The target is a HEPN domain-containing protein from Bacteroidota.

Target sequence: MSKKKIHGERNAQLSASLTEGQVYYDWAVTTAFYAAIHFVEDKVLPCELNGKDCKNIGEVRKAYNTRGRHEARERLVGDHLAGVASQYKWLDDRSRYSRYVTYKVSSAEASKANQYVREIFEYCYSQ

Starting antibody Fv, numbered sequentially along each chain: VH: EVQLVQSGAEVKKPGESLKISCKGSGYKFKLYAIGWVRQMPGKGLEWMGIIDPFWNLLRYSPSFQGQVTISADKSITTAYLQWSSLKASDTAMYYCARELKQLPLALAHWGQGTLVTVSS VL: DIVMTQTPLSSPVTLGQPASISCRSSQSLLDGLGTTQLYWLQQRPGQPPRLLIYEASNRFSGVPDRFSGSGAGTDFTLKISRVEAEDVGVYYCMQGLEDPFTFGGGTKVEIK

Predicted structure:
Amino acid sequence: MSKKKIHGERNAQLSASLTEGQVYYDWAVTTAFYAAIHFVEDKVLPCELNGKDCKNIGEVRKAYNTRGRHEARERLVGDHLAGVASQYKWLDDRSRYSRYVTYKVSSAEASKANQYVREIFEYCYSQ
Amino acid sequence: EVQLVQSGAEVKKPGESLKISCKGSGYKFKLYAIGWVRQMPGKGLEWMGIIDPFWNLLRYSPSFQGQVTISADKSITTAYLQWSSLKASDTAMYYCARELKQLPLALAHWGQGTLVTVSS
Amino acid sequence: DIVMTQTPLSSPVTLGQPASISCRSSQSLLDGLGTTQLYWLQQRPGQPPRLLIYEASNRFSGVPDRFSGSGAGTDFTLKISRVEAEDVGVYYCMQGLEDPFTFGGGTKVEIK
Repeated sequence: MSKKKIHGERNAQLSASLTEGQVYYDWAVTTAFYAAIHFVEDKVLPCELNGKDCKNIGEVRKAYNTRGRHEARERLVGDHLAGVASQYKWLDDRSRYSRYVTYKVSSAEASKANQYVREIFEYCYSQ
Repeated sequence: EVQLVQSGAEVKKPGESLKISCKGSGYKFKLYAIGWVRQMPGKGLEWMGIIDPFWNLLRYSPSFQGQVTISADKSITTAYLQWSSLKASDTAMYYCARELKQLPLALAHWGQGTLVTVSS
Repeated sequence: DIVMTQTPLSSPVTLGQPASISCRSSQSLLDGLGTTQLYWLQQRPGQPPRLLIYEASNRFSGVPDRFSGSGAGTDFTLKISRVEAEDVGVYYCMQGLEDPFTFGGGTKVEIK
């Protein structure tokens, strides 16, 4: 079992537990996003991009020539995991907003985060 | 196709225990939350709570916290609603409902309902 | 808790004529990324509820286009452009923004 998959599962479990706690929904969304990061990287990396072998998101960023890892990972998901690209983008956007703009997150948003990480997990591992 | 099949109607006396079931089929049970909704005779709908079978996590409406227990068994794709000691005021129709794939908490797939009658 | 208020309580309608149902929430149902967490359900006599409209204005799969939802913030409307016999039943709005999720009191649509 890959270290990335285990790490993702730990974050997903923490996210679900925080949602059940009904207090720290901002961290429920944040940990759900971190789970998604681990799952998508585990599923796609290593990969070949533009004739280069990419083993990590830093190398993906260089191969795509993007300004940061956030942009590179979003593109990687769009290109390789199109069926969950919208779920991934939502998690990324909402997590960033909860960390950097306001910690106020509704129970609906925490629930959506948990559902989206389940969908990403299933997409990555349900072969 | 998505189906939620609930256990049959129950006639009980106050103080008795009861566990009713909601069996899901036609989808991967563990991926979707199941909510429970009460409808008292001649009344509207009340959200009781929801279970995420993937992580086995629960949220209850405050009105139902401590009054019922929601659970699920992924191995038989079944969610449960149970009472340890029924009251006459528990007489109602109980529905289970599943969330949509990309619309959490949009309760789109409903069971047929389980009528629970509690009378002395 | 978010209180959901529906009007009217009963809406007798001549077959083929429009019906309009109002739902008001005690606070905005807009979430942090601009999604409105308002849903409309139909309950025909003797049947479980059925989802009609999600996120205020989107028809669920299989719902006839005579059903439409509109509104934003705290004021929402379900319209049936031409009531048919099969539309008889009780209609509920529901908010899915904050726990506990709550329903309006229902509007009974009947043919007069």

All structures and binding outcomes here are computer predictions, not measurements.

The first round makes VH E99→H in CDR-H3, where the glutamate forms a salt bridge with target R118 and a hydrogen bond with target Q115. The predicted effect is strongly negative. The variant cannot be placed reliably on the target, so its contacts are unknown, but a mostly neutral histidine is probably a poor substitute for a carboxylate beside arginine.

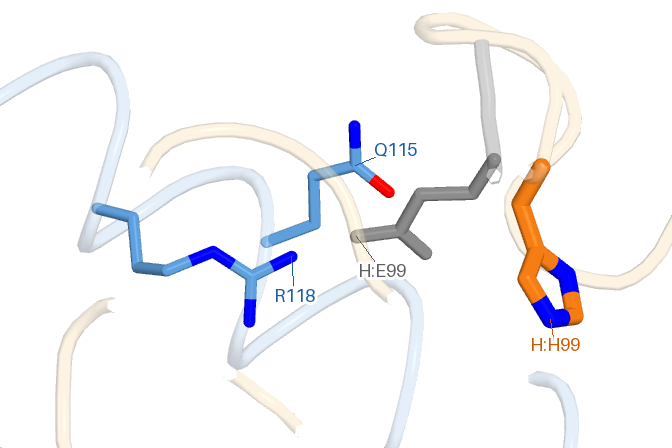
VH E99→H with target Q115 and R118, showing the old side chain in gray, the new one in orange and target residues in blue. Here and below, any dashes link polar atoms that lie close in one sampled model; the description keeps to bonds found in a majority of the models.

VL L33→S changes a CDR-L1 leucine that rests against target W90 and R94. Computed binding goes up, and this variant becomes the parent, the design on which further mutations are made. Serine keeps both contacts and adds a backbone hydrogen bond to target E109, while the VL G32 backbone gains one to target R94. The smaller residue may let the loop settle closer, outweighing the loss of CDR-L3 backbone bonds to target S107.

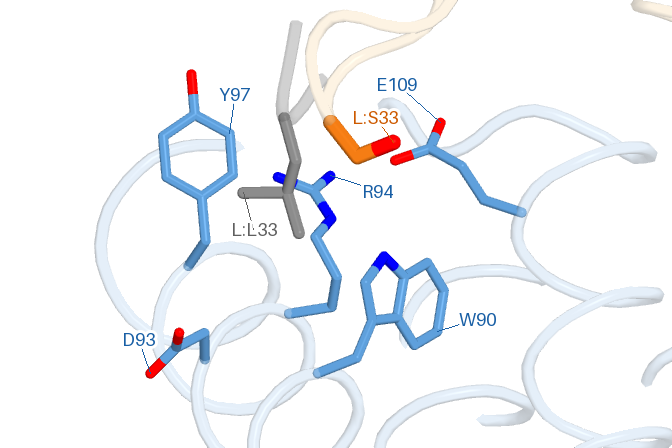
VL L33→S with target W90, D93, R94, Y97 and E109.

In CDR-L3, VL D99→L replaces an aspartate that hydrogen-bonds to target Q22 and S107. The modelled interface deteriorates sharply, and no dependable binding orientation emerges. Leucine's side chain can make neither bond, which is the likely cause.

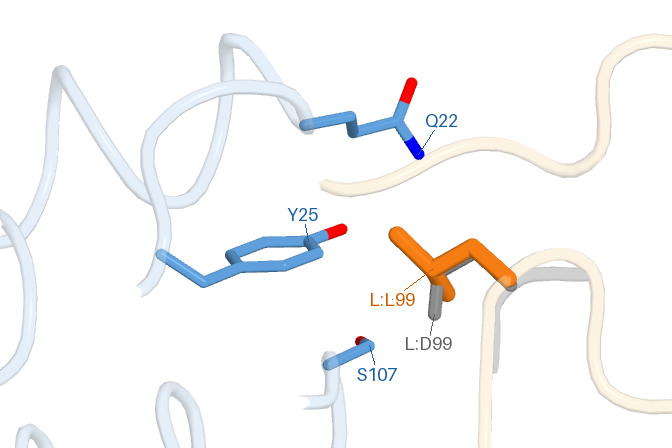
VL D99→L, superposed on the parent's pose, with target Q22, Y25 and S107.

Next comes VH L57→S in CDR-H2, where the leucine lies against target A16, T19 and E20. The mutation is predicted to be beneficial and is kept. Serine still touches target A16 and E20, and nearby VH R59 gains contacts with target Q22 and S107, although the VH L58 backbone loses its bond to target E20. Removing bulk may give the arginine room to reposition.

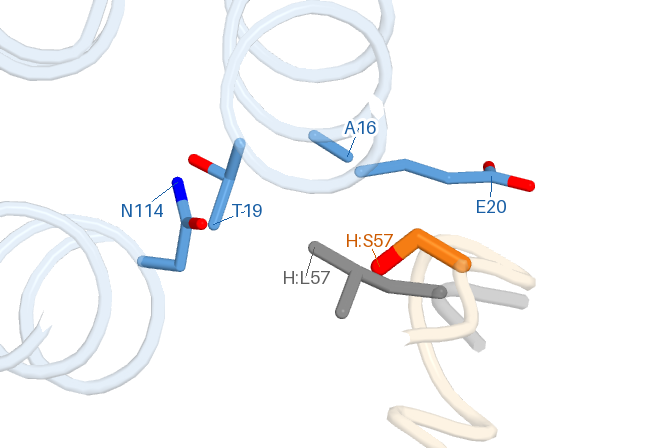
VH L57→S beside target A16, T19, E20 and N114.

VH L58→I/L105→T alters a CDR-H2 leucine that grazes target E20 and a CDR-H3 leucine that contacts target A108. The double mutant is predicted to bind more tightly and becomes the parent. Both new residues touch what the old ones did. Nearby, VH S57 trades its contact with target E20 for a hydrogen bond to the target A16 backbone, and the VH Y60 backbone bonds to target Q22. CDR-H2 may be better seated, but neither mutation can be credited alone.

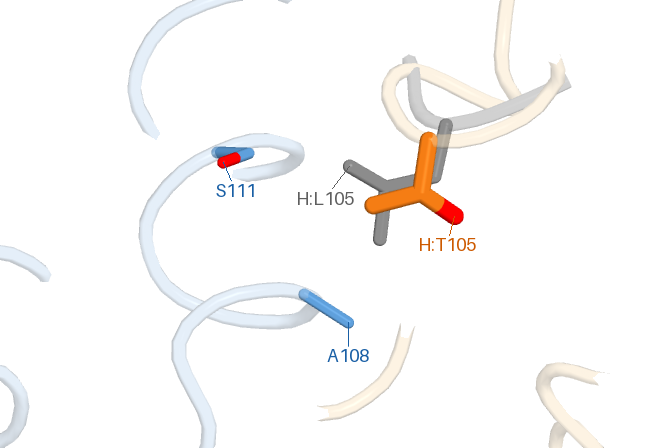
VH L105→T with target A108 and S111.

VL G96→I puts a branched side chain on a CDR-L3 glycine that only brushes target A108. Computed binding goes down steeply. Isoleucine does pack against that alanine, but VH E99 and VH L100 lose their hydrogen bonds to target Q115, and VH K28 its salt bridge to target E122. The added bulk seems to push the Fv out of register.

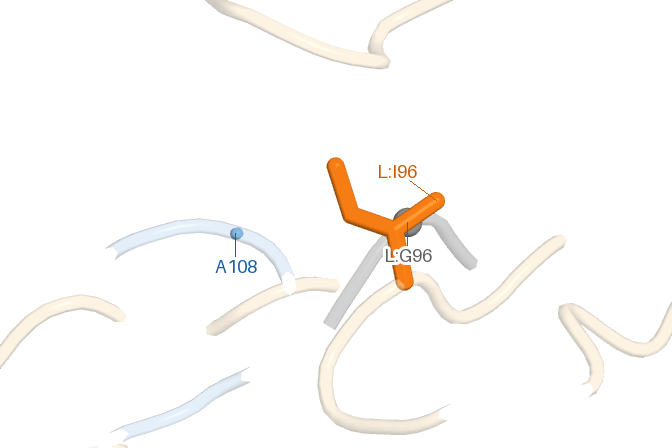
VL G96→I next to target A108.

VH Q102→N shortens a CDR-H3 glutamine that leans on target Y116 and bonds through its backbone to target Q115. The modelled interface improves, and the mutation is carried forward. Asparagine retains those contacts, adding a hydrogen bond to target Y116 and a backbone bond to target K112; VH Y32 also engages target Q115 and E119. One methylene fewer probably positions the amide better against this helix.

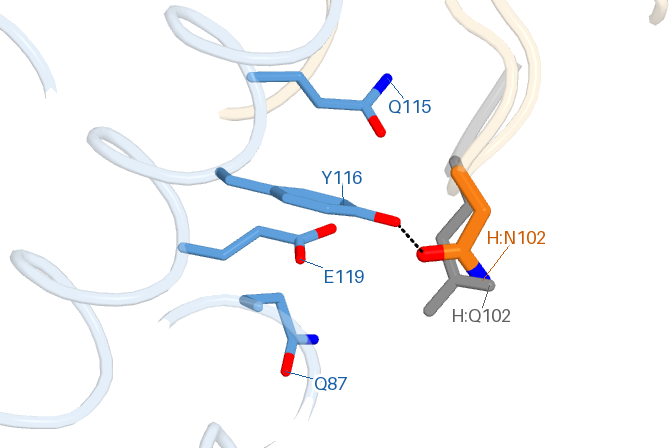
VH Q102→N among target Q87, Q115, Y116 and E119.

In CDR-H1, VH L31→D replaces a leucine that touches target R118 and E122 and bonds to the arginine through its backbone. The predicted effect is negative. Aspartate gains a salt bridge to target R118 but sits close to the like charge of target E122, and VH Y32 loses its new contacts. Repulsion and lost packing plausibly outweigh the added ion pair.

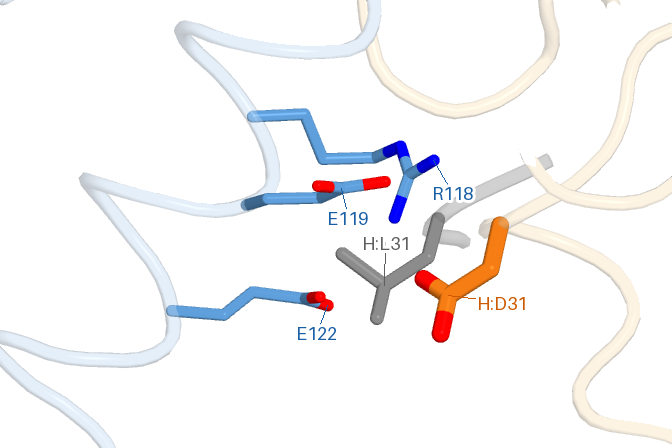
VH L31→D with target R118, E119 and E122.

VH E99→S returns to the glutamate that holds target Q115 and R118. This variant is predicted to bind far more weakly than the parent. Serine makes no persistent target contact, and VH Y32 lets go of target Q115 and E119. Together with the histidine result, this suggests that the position needs glutamate's charge, its reach, or both.

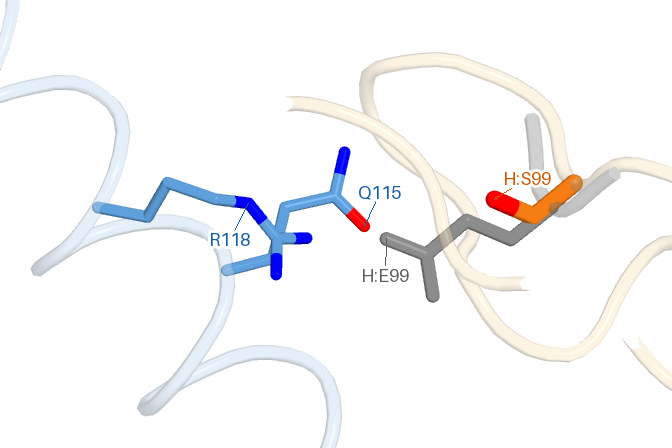
VH E99→S with target Q115 and R118.

With VH L31→P, the leucine lying against target R118 and E122 becomes proline. Computed binding goes down. The backbone bond to the arginine survives, but the packing disappears, as does the salt bridge from VH K30 to target E122. Both substitutions here give up leucine's packing against that glutamate, so this contact probably matters, and proline may also strain the loop.

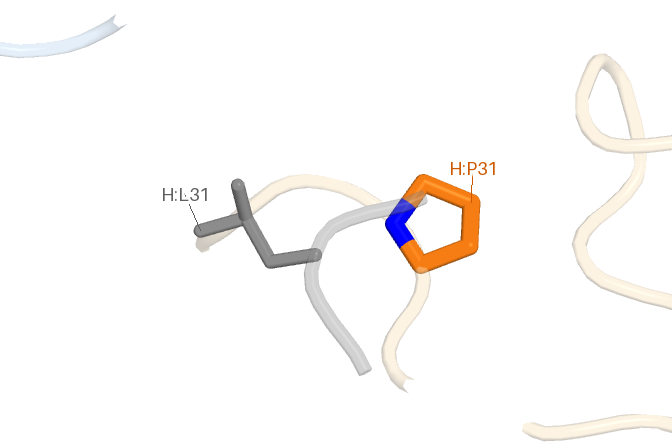
VH L31→P, with the parent superposed on the new pose and no target residue near enough to draw.

VL G32→S changes a CDR-L1 glycine whose backbone bonds to target R94 and E109. It is predicted to be neutral, and the parent stays. Serine keeps both partners, now reaching the glutamate through its side chain, so a small polar residue appears to fit without adding much.

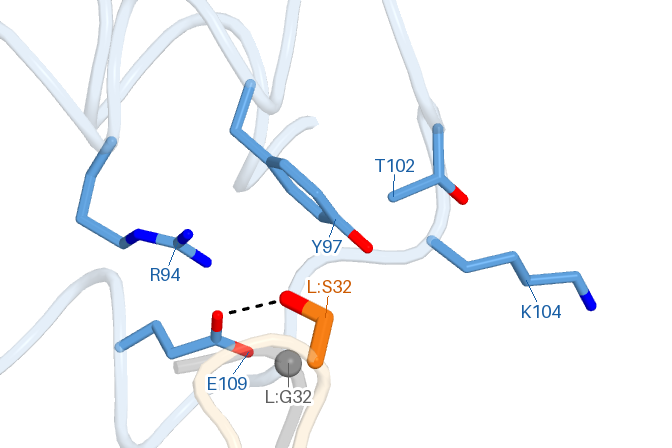
VL G32→S near target R94, Y97, T102, K104 and E109.

The next round, VH P104→M, replaces a CDR-H3 proline nestled against target S111, K112 and Q115. The modelled interface deteriorates. Methionine keeps only the contact with target S111, and VH N102 loses its backbone bond to target K112. The compact ring probably both fits the helix surface and shapes the loop, which a flexible chain does less well.

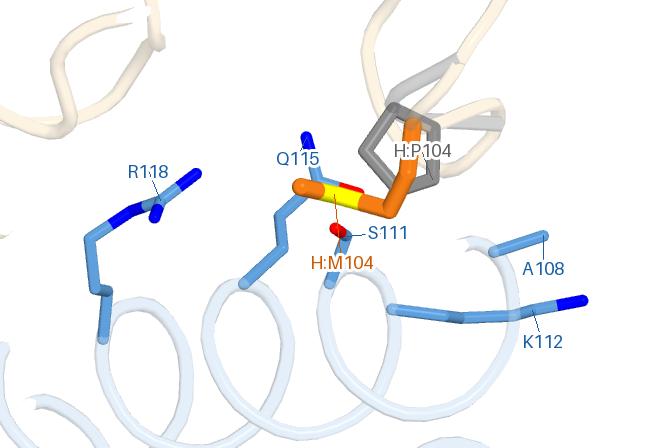
VH P104→M with target A108, S111, K112, Q115 and R118.

VL G96→F introduces an aromatic ring at the glycine that skims target A108. The mutation is predicted to be highly deleterious. A backbone-to-backbone bond forms with the alanine, but VL D31 shifts from target E109 to S106, and distant VH W55 loses contacts with target Q13 and R118. As with isoleucine, bulk here seems to be accommodated only by disturbing the wider interface.

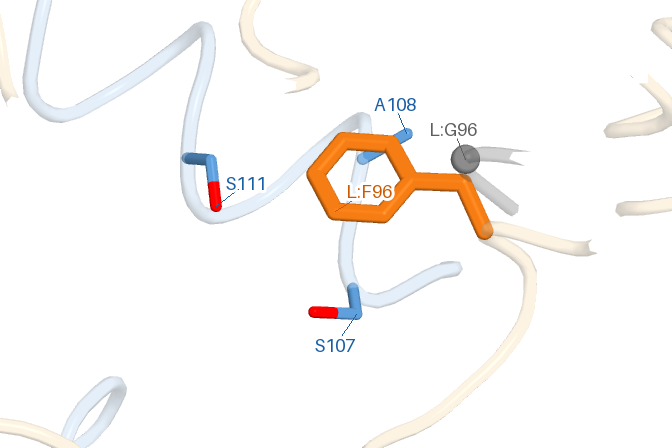
VL G96→F beside target S107, A108 and S111.

In CDR-H2, VH D52→Y exchanges an aspartate that packs against target R118 and pairs with its charge. Computed binding goes down a long way. Tyrosine still touches the arginine and hydrogen-bonds to target S111, but the salt bridge is gone, along with contacts from VH Y32. Lost charge and added volume could both contribute.

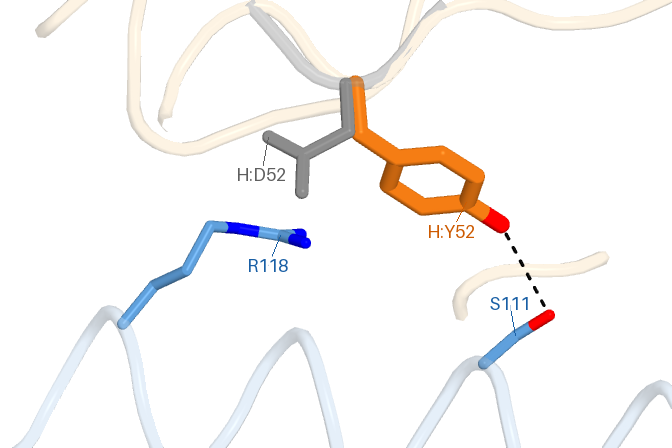
VH D52→Y with target S111 and R118.

VH R59→H, in the same loop, replaces an arginine stretched across target T19, E20 and Q22. The variant is predicted to bind much more weakly. Histidine makes only glancing contact with target E20 and seems too short to cover this patch.

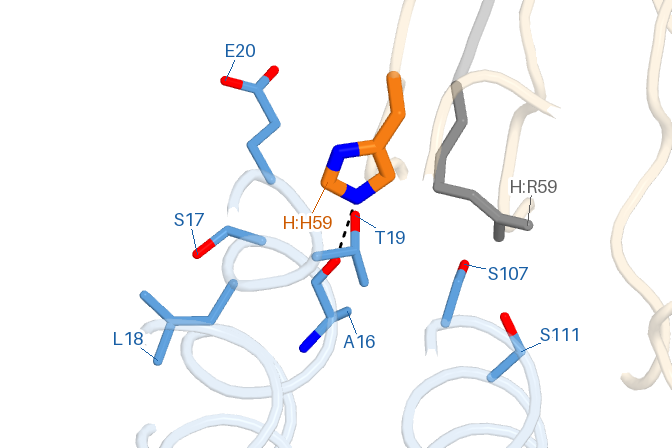
VH R59→H with target A16 through E20, S107 and S111.

VH I58→N makes a polar residue of the isoleucine that just reaches target E20. Computed binding is essentially unchanged, and the parent is retained. Asparagine is equally peripheral; VH S57 gains a hydrogen bond to target E20 and VH K101 a salt bridge to target E119, while VH W55 loses its bond to target Q13. This side chain appears to matter little at the interface.

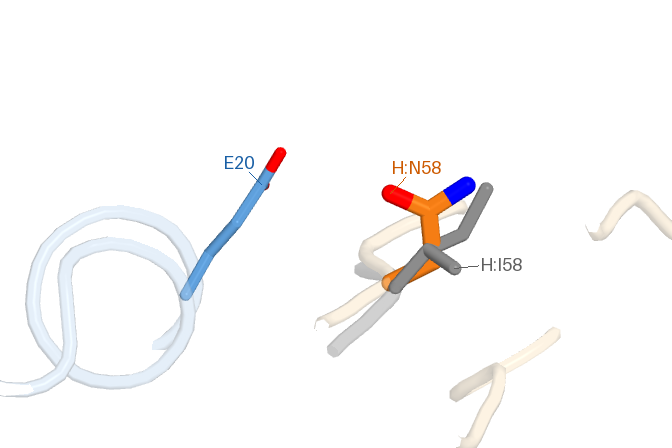
VH I58→N next to target E20.

The best design overall carries VH L57→S/L58→I/Q102→N/L105→T and VL L33→S, and is predicted to bind far more tightly than the start.

Its sequence: VH: EVQLVQSGAEVKKPGESLKISCKGSGYKFKLYAIGWVRQMPGKGLEWMGIIDPFWNSIRYSPSFQGQVTISADKSITTAYLQWSSLKASDTAMYYCARELKNLPTALAHWGQGTLVTVSS VL: DIVMTQTPLSSPVTLGQPASISCRSSQSLLDGSGTTQLYWLQQRPGQPPRLLIYEASNRFSGVPDRFSGSGAGTDFTLKISRVEAEDVGVYYCMQGLEDPFTFGGGTKVEIK

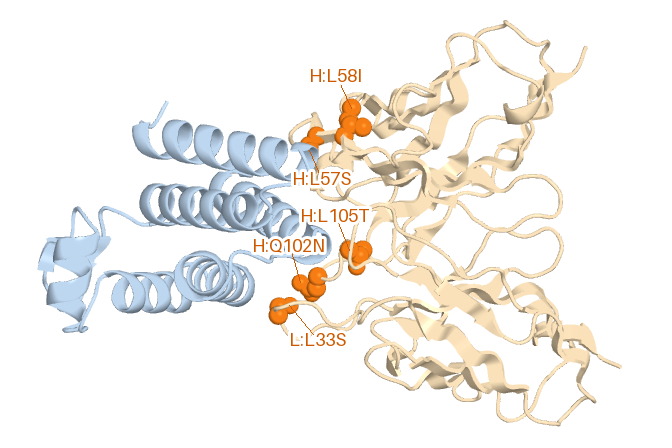
The whole final complex, with the target pale blue, the binder pale orange and side chains that differ from the start as orange spheres.

The predictions favor a binder built around the target helix running from S107 to E122. Target R118 wants acidic partners at VH D52 and E99, with hydrophobic packing from VH L31, F54 and W55. Target K112, Q115 and Y116 suit a CDR-H3 that offers backbone hydrogen bonds, a short amide at VH 102 and proline at VH 104. Around target Q22, the preference is for a long arginine at VH 59 and a hydrogen-bonding aspartate at VL 99. Serine is favored over leucine at VH 57 and VL 33, while VH 58 and VL 32 tolerate the polar replacements tried.

The predictions argue against removing those acids, shortening VH R59, adding bulk at VL G96, or placing a negative charge at VH 31 beside target E122. A new local contact tends not to improve computed binding when it unsettles the bonds along the central helix.